Designing a minibinder against a MIX23-like protein

A phenylalanine on a loop is the landmark of an otherwise largely helical site on the target, protein MIX23-like isoform X1 from Sycon ciliatum. The binder is a miniprotein of 73 residues. All structures and outcomes here are computed predictions, plausible but unconfirmed by measurement.

Target sequence: MSSSLASAASTGELDLKTFSVPCADFSEFKEAIKILRDVDDRIVYRLNTSIPTASFAKGVDTQARCKELHDTIREVSEARGVAIQRCISETKNHIAELQVQRKQMPDSQRFTHLLRQNQTKLRMMESELTVEEIVHARTMKAVHAARRTHTCAHT

Starting binder sequence: DEDEESSMSRAERKFLIKTFKLIFEIFFGDGEAVELPNGETITLDELIEIVESFNNLREAARFAFDILDNADQ

Folding the sequences together gives this model.
């Protein structure tokens, strides 16, 4: 368990434990992760394709705002990984409970079915964590490149 | 089953609001009203209030980015 991941979110008021990613139903789990990824992707797309017009006239410190945005995307992407790891841990714990129950009732098809179901879910969540590591690296590269664009390079 | 899980958590709401506010400030400046192509205007404070009223992250994000896309012209 990576409890040290939460220490970096001091100023964003982001509580990594409060992302409401459901763990019981894999389809709902994956949809929640997809929505969070989609928000990051839209932000990066807009940073790479849009030209600010009003911010030049306002004297807004665009470089500082871009840094805050980049830091926020990084924090959310890290929190998404933590949420996936939480669901993996909860599923592993449930599998351990089912394994004990199946030992006590070895002829029960209910516990055998539930165990198989949760083992499959665990493998899919572990695969999703691998995908998340790739997505995180891609997002941070895209954010870094956008920071050097015309939009974010002005001071 | 899905009715609660489709709800926007407090962290998701804070994330969306913070990122939308930063994007708005980068492209449109502080505290200004943005005139939409249909002639309506909307301020950042009004946008934040509307985004906060959504129960669903997907709907809130779609609204926020539709406004940004239309305000570009």
């Amino acid at each position: 368990m990576s409890s040290s991941l939460a220490s970096a979110a001091s100023t964003g008021e982001l509580d990594l434990k409060t992302f409401s990613v459901p763990c019981a139903d894999f389809s709902e789990f994956k949809e929640a992760i997809k929505i969070l990824r989609d928000v990051d992707d839209r932000i990066v797309y807009r940073l790479n394709t849009s030209i600010p017009t009003a911010s030049f006239a306002k004297g807004v410190d665009t470089q500082a705002r871009c840094k805050e945005l980049h830091d926020t995307i990084r924090e959310v992407s890290e929190a998404r990984g933590v949420a996936i790891q939480r669901c993996i841990s909860e599923t592993k714990n449930h599998i351990a409970e089912l394994q004990v129950q199946r030992k006590q009732m070895p002829d029960s098809q209910r516990f055998t079915h539930l165990l198989r179901q949760n083992q499959t879910k665990l493998r899919m969540m572990e695969s999703e964590l691998t995908v998340e590591e790739i997505v995180h690296a891609r997002t941070m590269k895209a954010v870094h490149a956008a920071r050097r664009t015309h939009t974010c390079a002005h001071t | 089953d899905e009715d609660e899980e489709s709800s926007m958590s407090r962290a998701e709401r804070k994330f969306l609001i913070k990122t939308f506010k930063l994007i708005f400030e980068i492209f449109f400046g502080d505290g200004e009203a943005v005139e939409l192509p249909n002639g309506e205007t909307i301020t950042l404070d009004e946008l934040i209030e509307i985004v906060e009223s959504f129960n669903n992250l997907r709907e809130a994000a779609r609204f926020a980015f539709d406004i940004l896309d239309n305000a570009d012209q």

The starting design has no reliably predicted position on the target. Each step makes one or two substitutions in the best design so far and is judged against that design.

1. What is the effect on binding of S6L/K14F, in the binder's opening loop and first helix? Result: Favourable; predicted binding improves. The binder now takes up a defined position, with its Leu6 against target Glu31 and Ala32 and its Phe14 just brushing target Leu16. Both substitutions add nonpolar surface, which may help the binder settle, though their contributions cannot be separated. Both are carried forward.

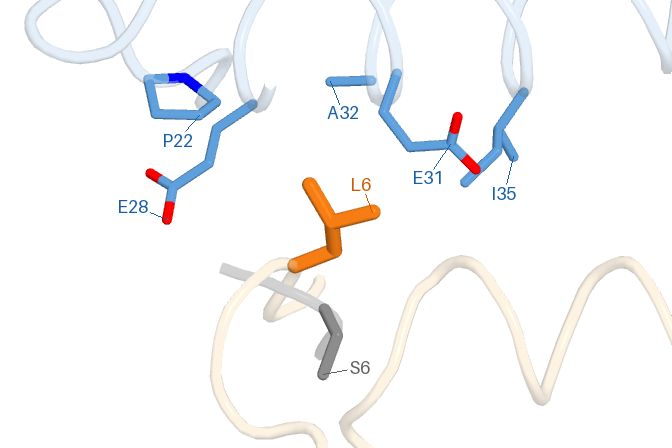
S6L is shown near target Glu28, Glu31, Ala32 and Ile35, with the old side chain gray, the new one orange and the target's residues blue. The close-ups each come from a single predicted structure, whose polar contacts are dashed; the discussion ignores those that don't recur across predictions.

2. If S9Q/L16A goes into the binder, is the complex more or less stable? Result: Less stable, by prediction. Beforehand, binder loop residue Ser9 lightly touches target Thr18, Phe19 and Ser20, and Leu16 in the binder's first helix rests on target Val39. The variant cannot be placed with confidence. Alanine may give up useful hydrophobic packing, or glutamine may crowd the target's loop. Neither is kept.

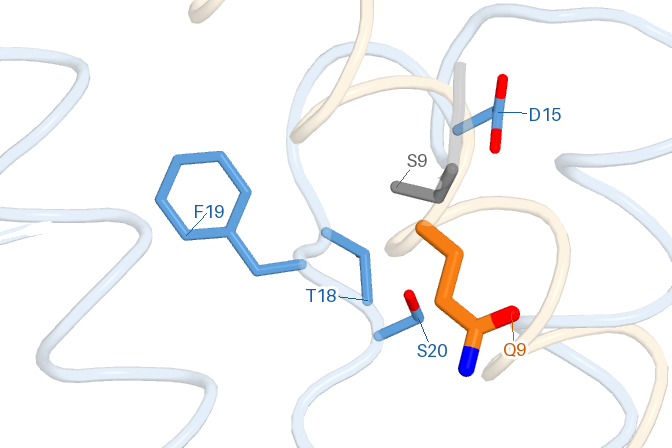
S9Q is overlaid on the earlier design's pose, near target Thr18, Phe19 and Ser20.

3. Does F15K, in the first helix, make a stronger or weaker binder? Result: Weaker, as modelled. Binder Phe15 lies against target Phe19, Glu75 and Val76, whereas the lysine variant has no dependable binding position. Lysine could in principle pair with the glutamate, but the ring and the valine seem to call for a nonpolar partner. Phenylalanine stays.

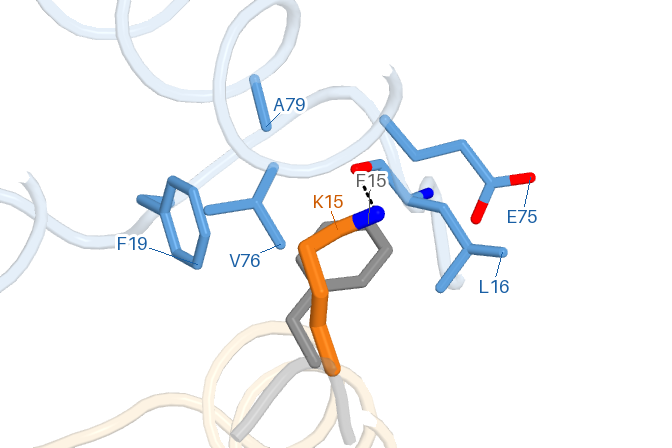
F15K is shown with target Phe19, Glu75 and Val76.

4. Should the R58E variant bind worse than the best design so far? Result: No, it is expected to bind about as well. Arg58, in the binder's third helix, forms a salt bridge with target Glu31 and leans on target Ile35. Glutamate keeps the Ile35 contact but brings two negative charges together. Elsewhere, binder Phe27 gains packing with target Ile51 and backbone hydrogen bonds with target Thr53, while binder Leu6 and Phe15 lose target Glu31 and Glu75, respectively. The gains may offset the losses. The substitution is not adopted.

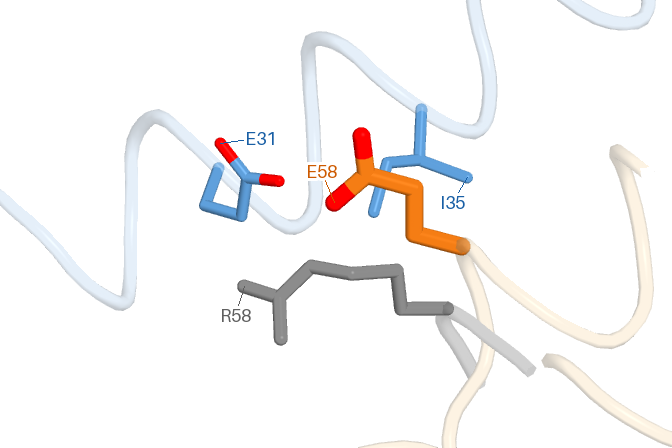
R58E is shown with target Glu31 and Ile35.

5. What is the binding consequence of F27L, in the first helix? Result: Enhanced binding is predicted. Binder Phe27 presses against target Arg46, Leu47, Ser50 and Thr151, while leucine only grazes that area. New contacts appear from binder Glu5 to target Glu28, binder Phe15 to target Thr72, and binder Ile23 to target Leu47. The smaller side chain may let the rest of the helix sit closer. F27L is carried forward.

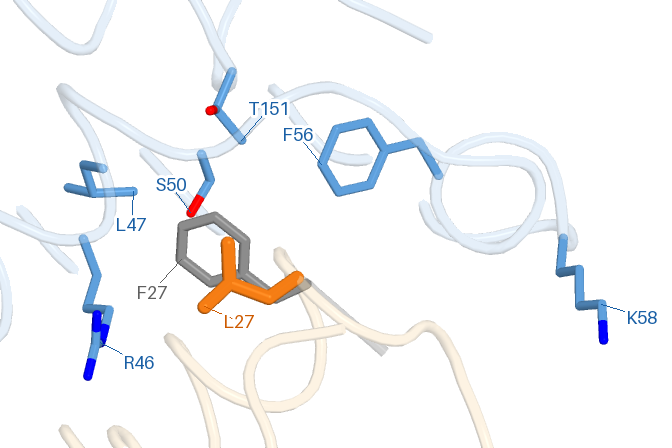
F27L is shown with target Arg46, Leu47, Ser50, Phe56 and Thr151.

6. How does K18F, in the first helix, affect binding? Result: Very unfavourably; predicted binding suffers greatly. Binder Lys18 lies along target Glu68 and Thr72 and forms a salt bridge with the glutamate. With phenylalanine, no convincing arrangement of the complex emerges. This spot probably suits a flexible, positively charged side chain, and a neutral ring cannot replace the charge pair. Lysine stays.

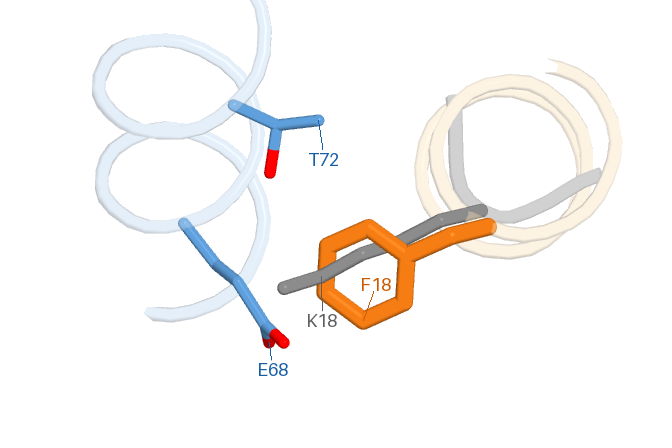
K18F is overlaid on the earlier design's pose, near target Glu68 and Thr72.

7. With E25K/D69E in the binder, is the complex more or less stable? Result: Far less stable, as computed. Glu25 in the binder's first helix forms a salt bridge with target Arg65, and Asp69 in its third helix pairs with target Arg42 and Arg46. The variant loses its defined position. Lysine facing arginine is the likelier cause, but the extra length of glutamate could also upset the other bridges. Both substitutions are dropped.

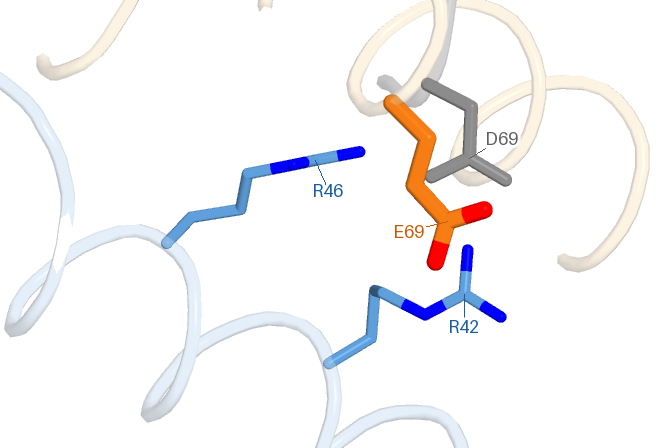
D69E is overlaid on the earlier design's pose, near target Arg42 and Arg46.

8. Is the binder stronger or weaker with L6R/L22F? Result: Much weaker, by prediction. Binder Leu6 contacts target Glu31 and Ala32, and Leu22 in the binder's first helix nestles against target Arg65, Glu68 and Leu69. After the change, the binder's placement is uncertain. A charge in the loop or a bulky ring in the helix could each spoil the fit, and this step cannot tell them apart. Both leucines stay.

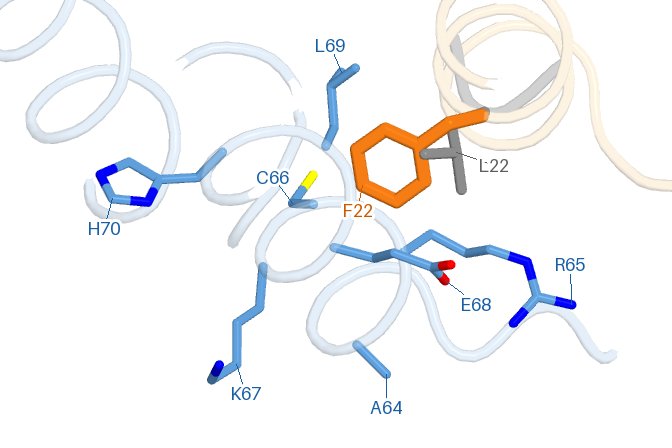
L22F is overlaid on the earlier design's pose, near target Arg65, Glu68 and Leu69.

9. Should the L68G variant bind worse than the best design so far? Result: Yes, it is predicted to bind far worse. Binder Leu68 only skims target Arg46, yet the glycine variant cannot be reliably positioned. So slight a contact hardly explains the loss. Glycine tends to destabilise helices, so the damage may be to the binder's third helix, where this residue sits. Leucine is retained.

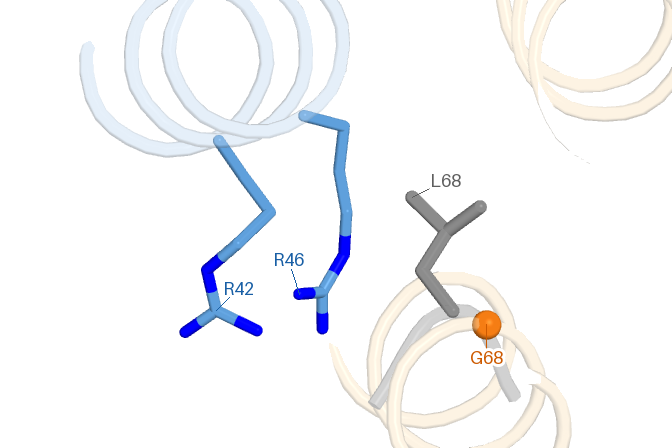
L68G is overlaid on the earlier design's pose, near target Arg42 and Arg46.

10. What does M8Q, in the opening loop, mean for binding? Result: Reduced binding is expected. Binder Met8 has a glancing contact with target Ser20, and glutamine makes no lasting contact. Binder Glu5, Leu6 and Leu22 lose their packing with target Glu28, Ala32 and Arg65, respectively. Binder Glu12 gains target Leu36, and binder Asp30 forms a salt bridge with target Arg65, apparently without making up the difference. Methionine may help arrange the loop, and it stays.

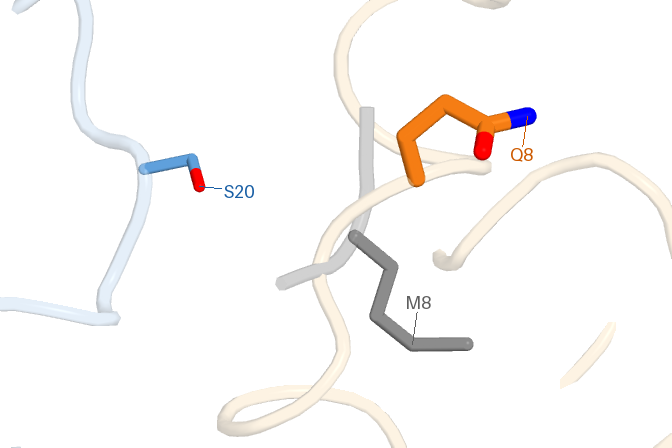
M8Q is shown with target Ser20.

11. What is the effect on binding of T19L, in the first helix? Result: Favourable; modelled binding improves. Binder Thr19 touches target Ile43, Leu69 and Thr72, while leucine at this stage holds only Thr72. Binder Leu22 and Asp30 also lose target Arg65 and Val60, respectively, so the contacts do not explain the gain. Leucine favours a helix more than threonine does and may better suit these nonpolar surroundings. T19L is carried forward.

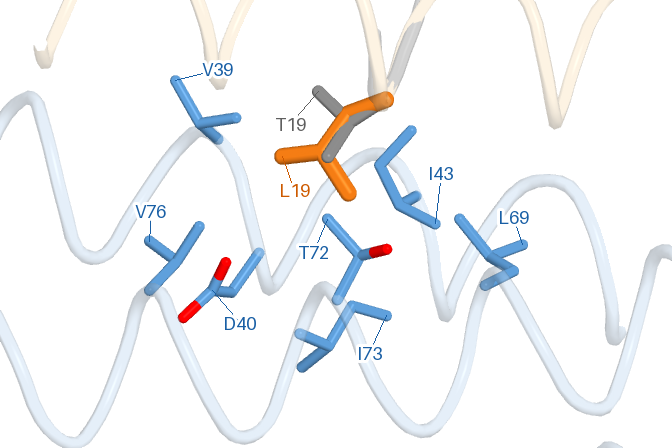
T19L is shown with target Ile43, Leu69, Thr72, Ile73 and Val76.

12. If I26L/F28L goes into the first helix, is the complex more or less stable? Result: About equally stable, by prediction. Binder Ile26 sits against target Arg65, Cys66 and Leu69, and leucine trades the last of these for target Thr62. Binder position 28 gives up a faint contact with target Arg46, while binder Leu6 picks up target Glu28. These hydrophobic swaps seem to exchange contacts of similar value. Neither is adopted.

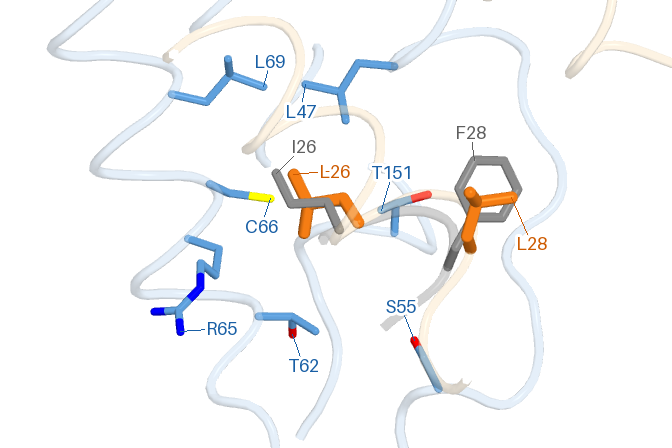
I26L/F28L is shown with target Thr62, Arg65, Cys66 and Leu69.

13. Does E12M/F15L, in the first helix, give a stronger or weaker binder? Result: Stronger, as modelled. Binder Glu12 contacts target Phe19 and hydrogen-bonds to target Ser20, whereas methionine lies against target Phe19 and Leu36. Binder Ser9 now bonds to the Ser20 backbone. Binder Leu15 keeps target Phe19 and Val76 but lacks the ring's contacts with target Thr72 and Glu75. Nearby, binder Leu16 moves from target Val39 to Leu36, binder Phe20 takes up Val39, and binder Phe14 leaves target Leu16. The hydrophobic patch may be better covered, though neither substitution can take sole credit. Both are carried forward.

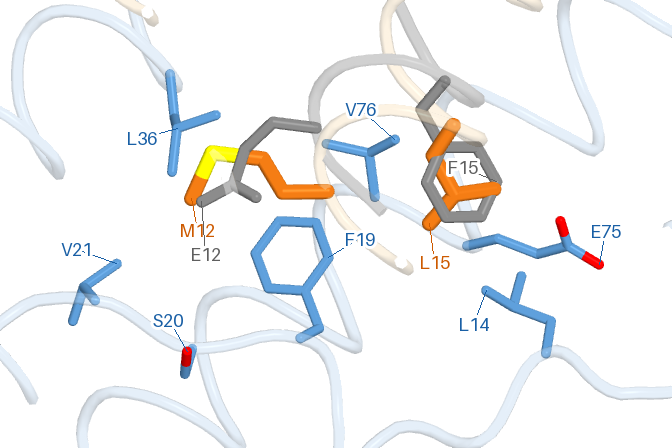
E12M/F15L is shown with target Phe19, Ser20, Leu36 and Val76.

14. Should the L22A/D72P variant bind worse than the best design so far? Result: Yes, its predicted binding is worse. Shortening binder Leu22 preserves contact with target Leu69 but loses target Glu68. In the binder's closing loop, Asp72 has both packing and a salt bridge with target Arg46, and proline has neither. The binder shifts, its Met12 reaching target Phe29 and Ala32 while its Ser9 loses the bond to target Ser20. Either substitution could be responsible, and neither is kept.

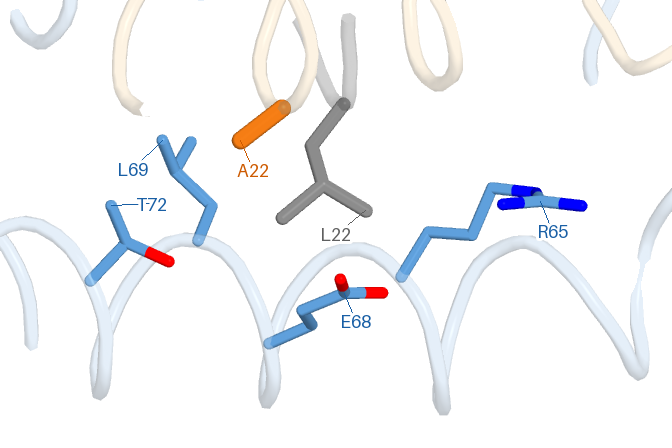
L22A is shown with target Arg65, Glu68, Leu69 and Thr72.

15. What is the binding consequence of L22A/P37S? Result: Reduced binding is predicted. Binder Ala22 again keeps target Leu69 and loses target Glu68, while binder loop position 37 makes no steady contact as proline or serine. The binder shifts, its Met8 and Met12 gaining target Phe29 as its Met12 and Leu16 leave target Leu36. Two similar outcomes cast suspicion on L22A, although it is not tested alone. Both substitutions are dropped.

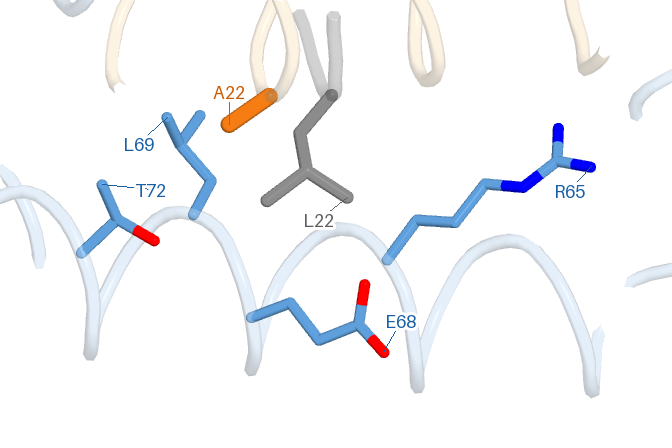
L22A is seen beside target Arg65, Glu68, Leu69 and Thr72.

16. How does L6K, in the opening loop, affect binding? Result: Very unfavourably; computed binding falls sharply. Binder Leu6 rests on target Glu31, but lysine finds no stable partner despite its opposite charge. Binder Ser9 loses its bond to target Ser20, and binder Ile23 and Phe65 lose target Leu69 and Asp38, respectively. Leucine may steady the loop in a way that matters across the interface, a reading that also fits the L6R/L22F outcome. Leucine stays.

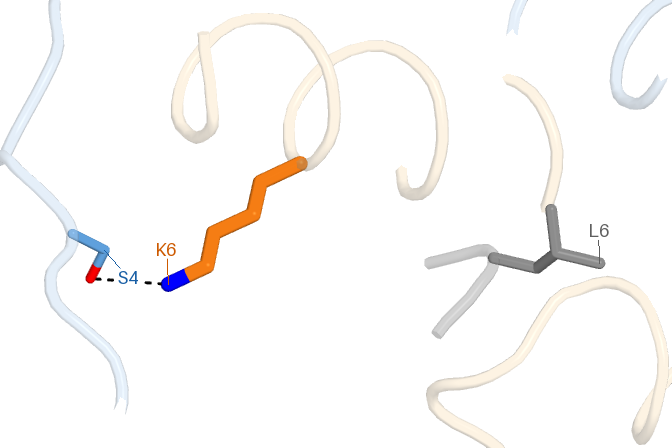
L6K is shown near target Ser4, with the old binder overlaid on the new pose.

17. With A71I in the third helix, is the complex more or less stable? Result: Far less stable, as modelled. Neither side chain makes a lasting target contact, so the effect appears indirect. The binder shifts: its Phe65 exchanges target Asp38 for Ile43, and its Phe20 and Leu68 lose target Val39 and Arg42, respectively. Bulky, branched isoleucine may disturb the binder's own packing. Alanine is retained.

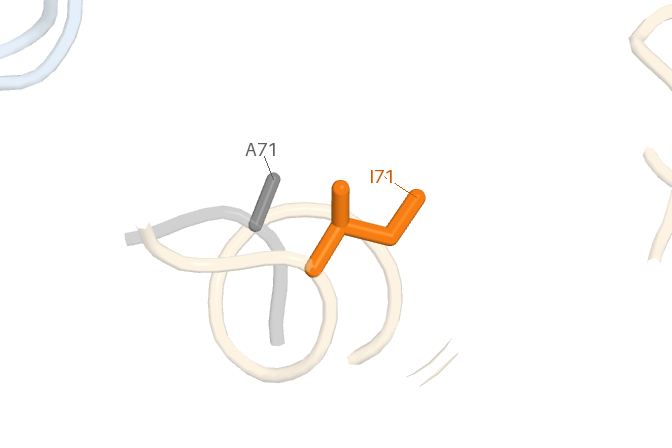
A71I is shown with no target residue close enough to draw.

The best design overall comes from step 13 and carries S6L/E12M/K14F/F15L/T19L/F27L. It is predicted to bind far better than the start, with a confidently modelled interface.

Final binder sequence: DEDEELSMSRAMRFLLIKLFKLIFEILFGDGEAVELPNGETITLDELIEIVESFNNLREAARFAFDILDNADQ

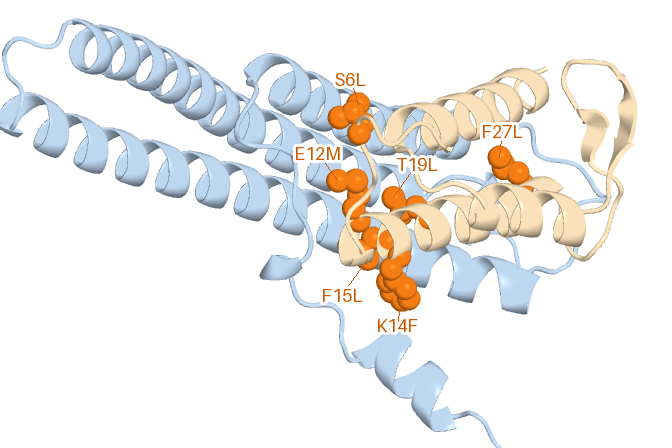
The whole final complex is shown with the target pale blue, the binder pale orange and the side chains that differ from the start as orange spheres.

What does this target want from a binder? The predictions favour a helix with a hydrophobic, mostly aliphatic face. Binder Met12, Leu15, Leu16 and Phe20 together cover target Phe19, Leu36, Val39 and Val76. In the final complex, binder Leu19 reaches target Ile43, Thr72, Ile73 and Val76, while binder Leu22, Ile23 and Ile26 gather around target Leu69. At binder position 27, leucine is preferred to phenylalanine even though it touches less. The binder's third helix adds nonpolar packing through Leu57, Phe65 and Leu68, and its opening loop does best with Leu6, Met8 and the hydrogen-bonding Ser9.

Around this core, the predictions favour complementary charges: binder Lys18 with target Glu68, and binder Glu25, Asp30, Asp69 and Asp72 with target Arg65, Lys58, Arg42 and Arg46, respectively. Not every salt bridge is essential, since reversing the charge of binder Arg58 leaves predicted binding about the same.

The predictions disfavour lysine at binder positions 6 and 15, glutamine at 8 and phenylalanine at 18. On the weaker evidence of paired substitutions, they also disfavour resizing binder Leu22 or reversing the charge of binder Glu25. Finally, they argue against glycine at binder position 68 and isoleucine at 71, where the binder's own structure may matter more than direct contact with the target.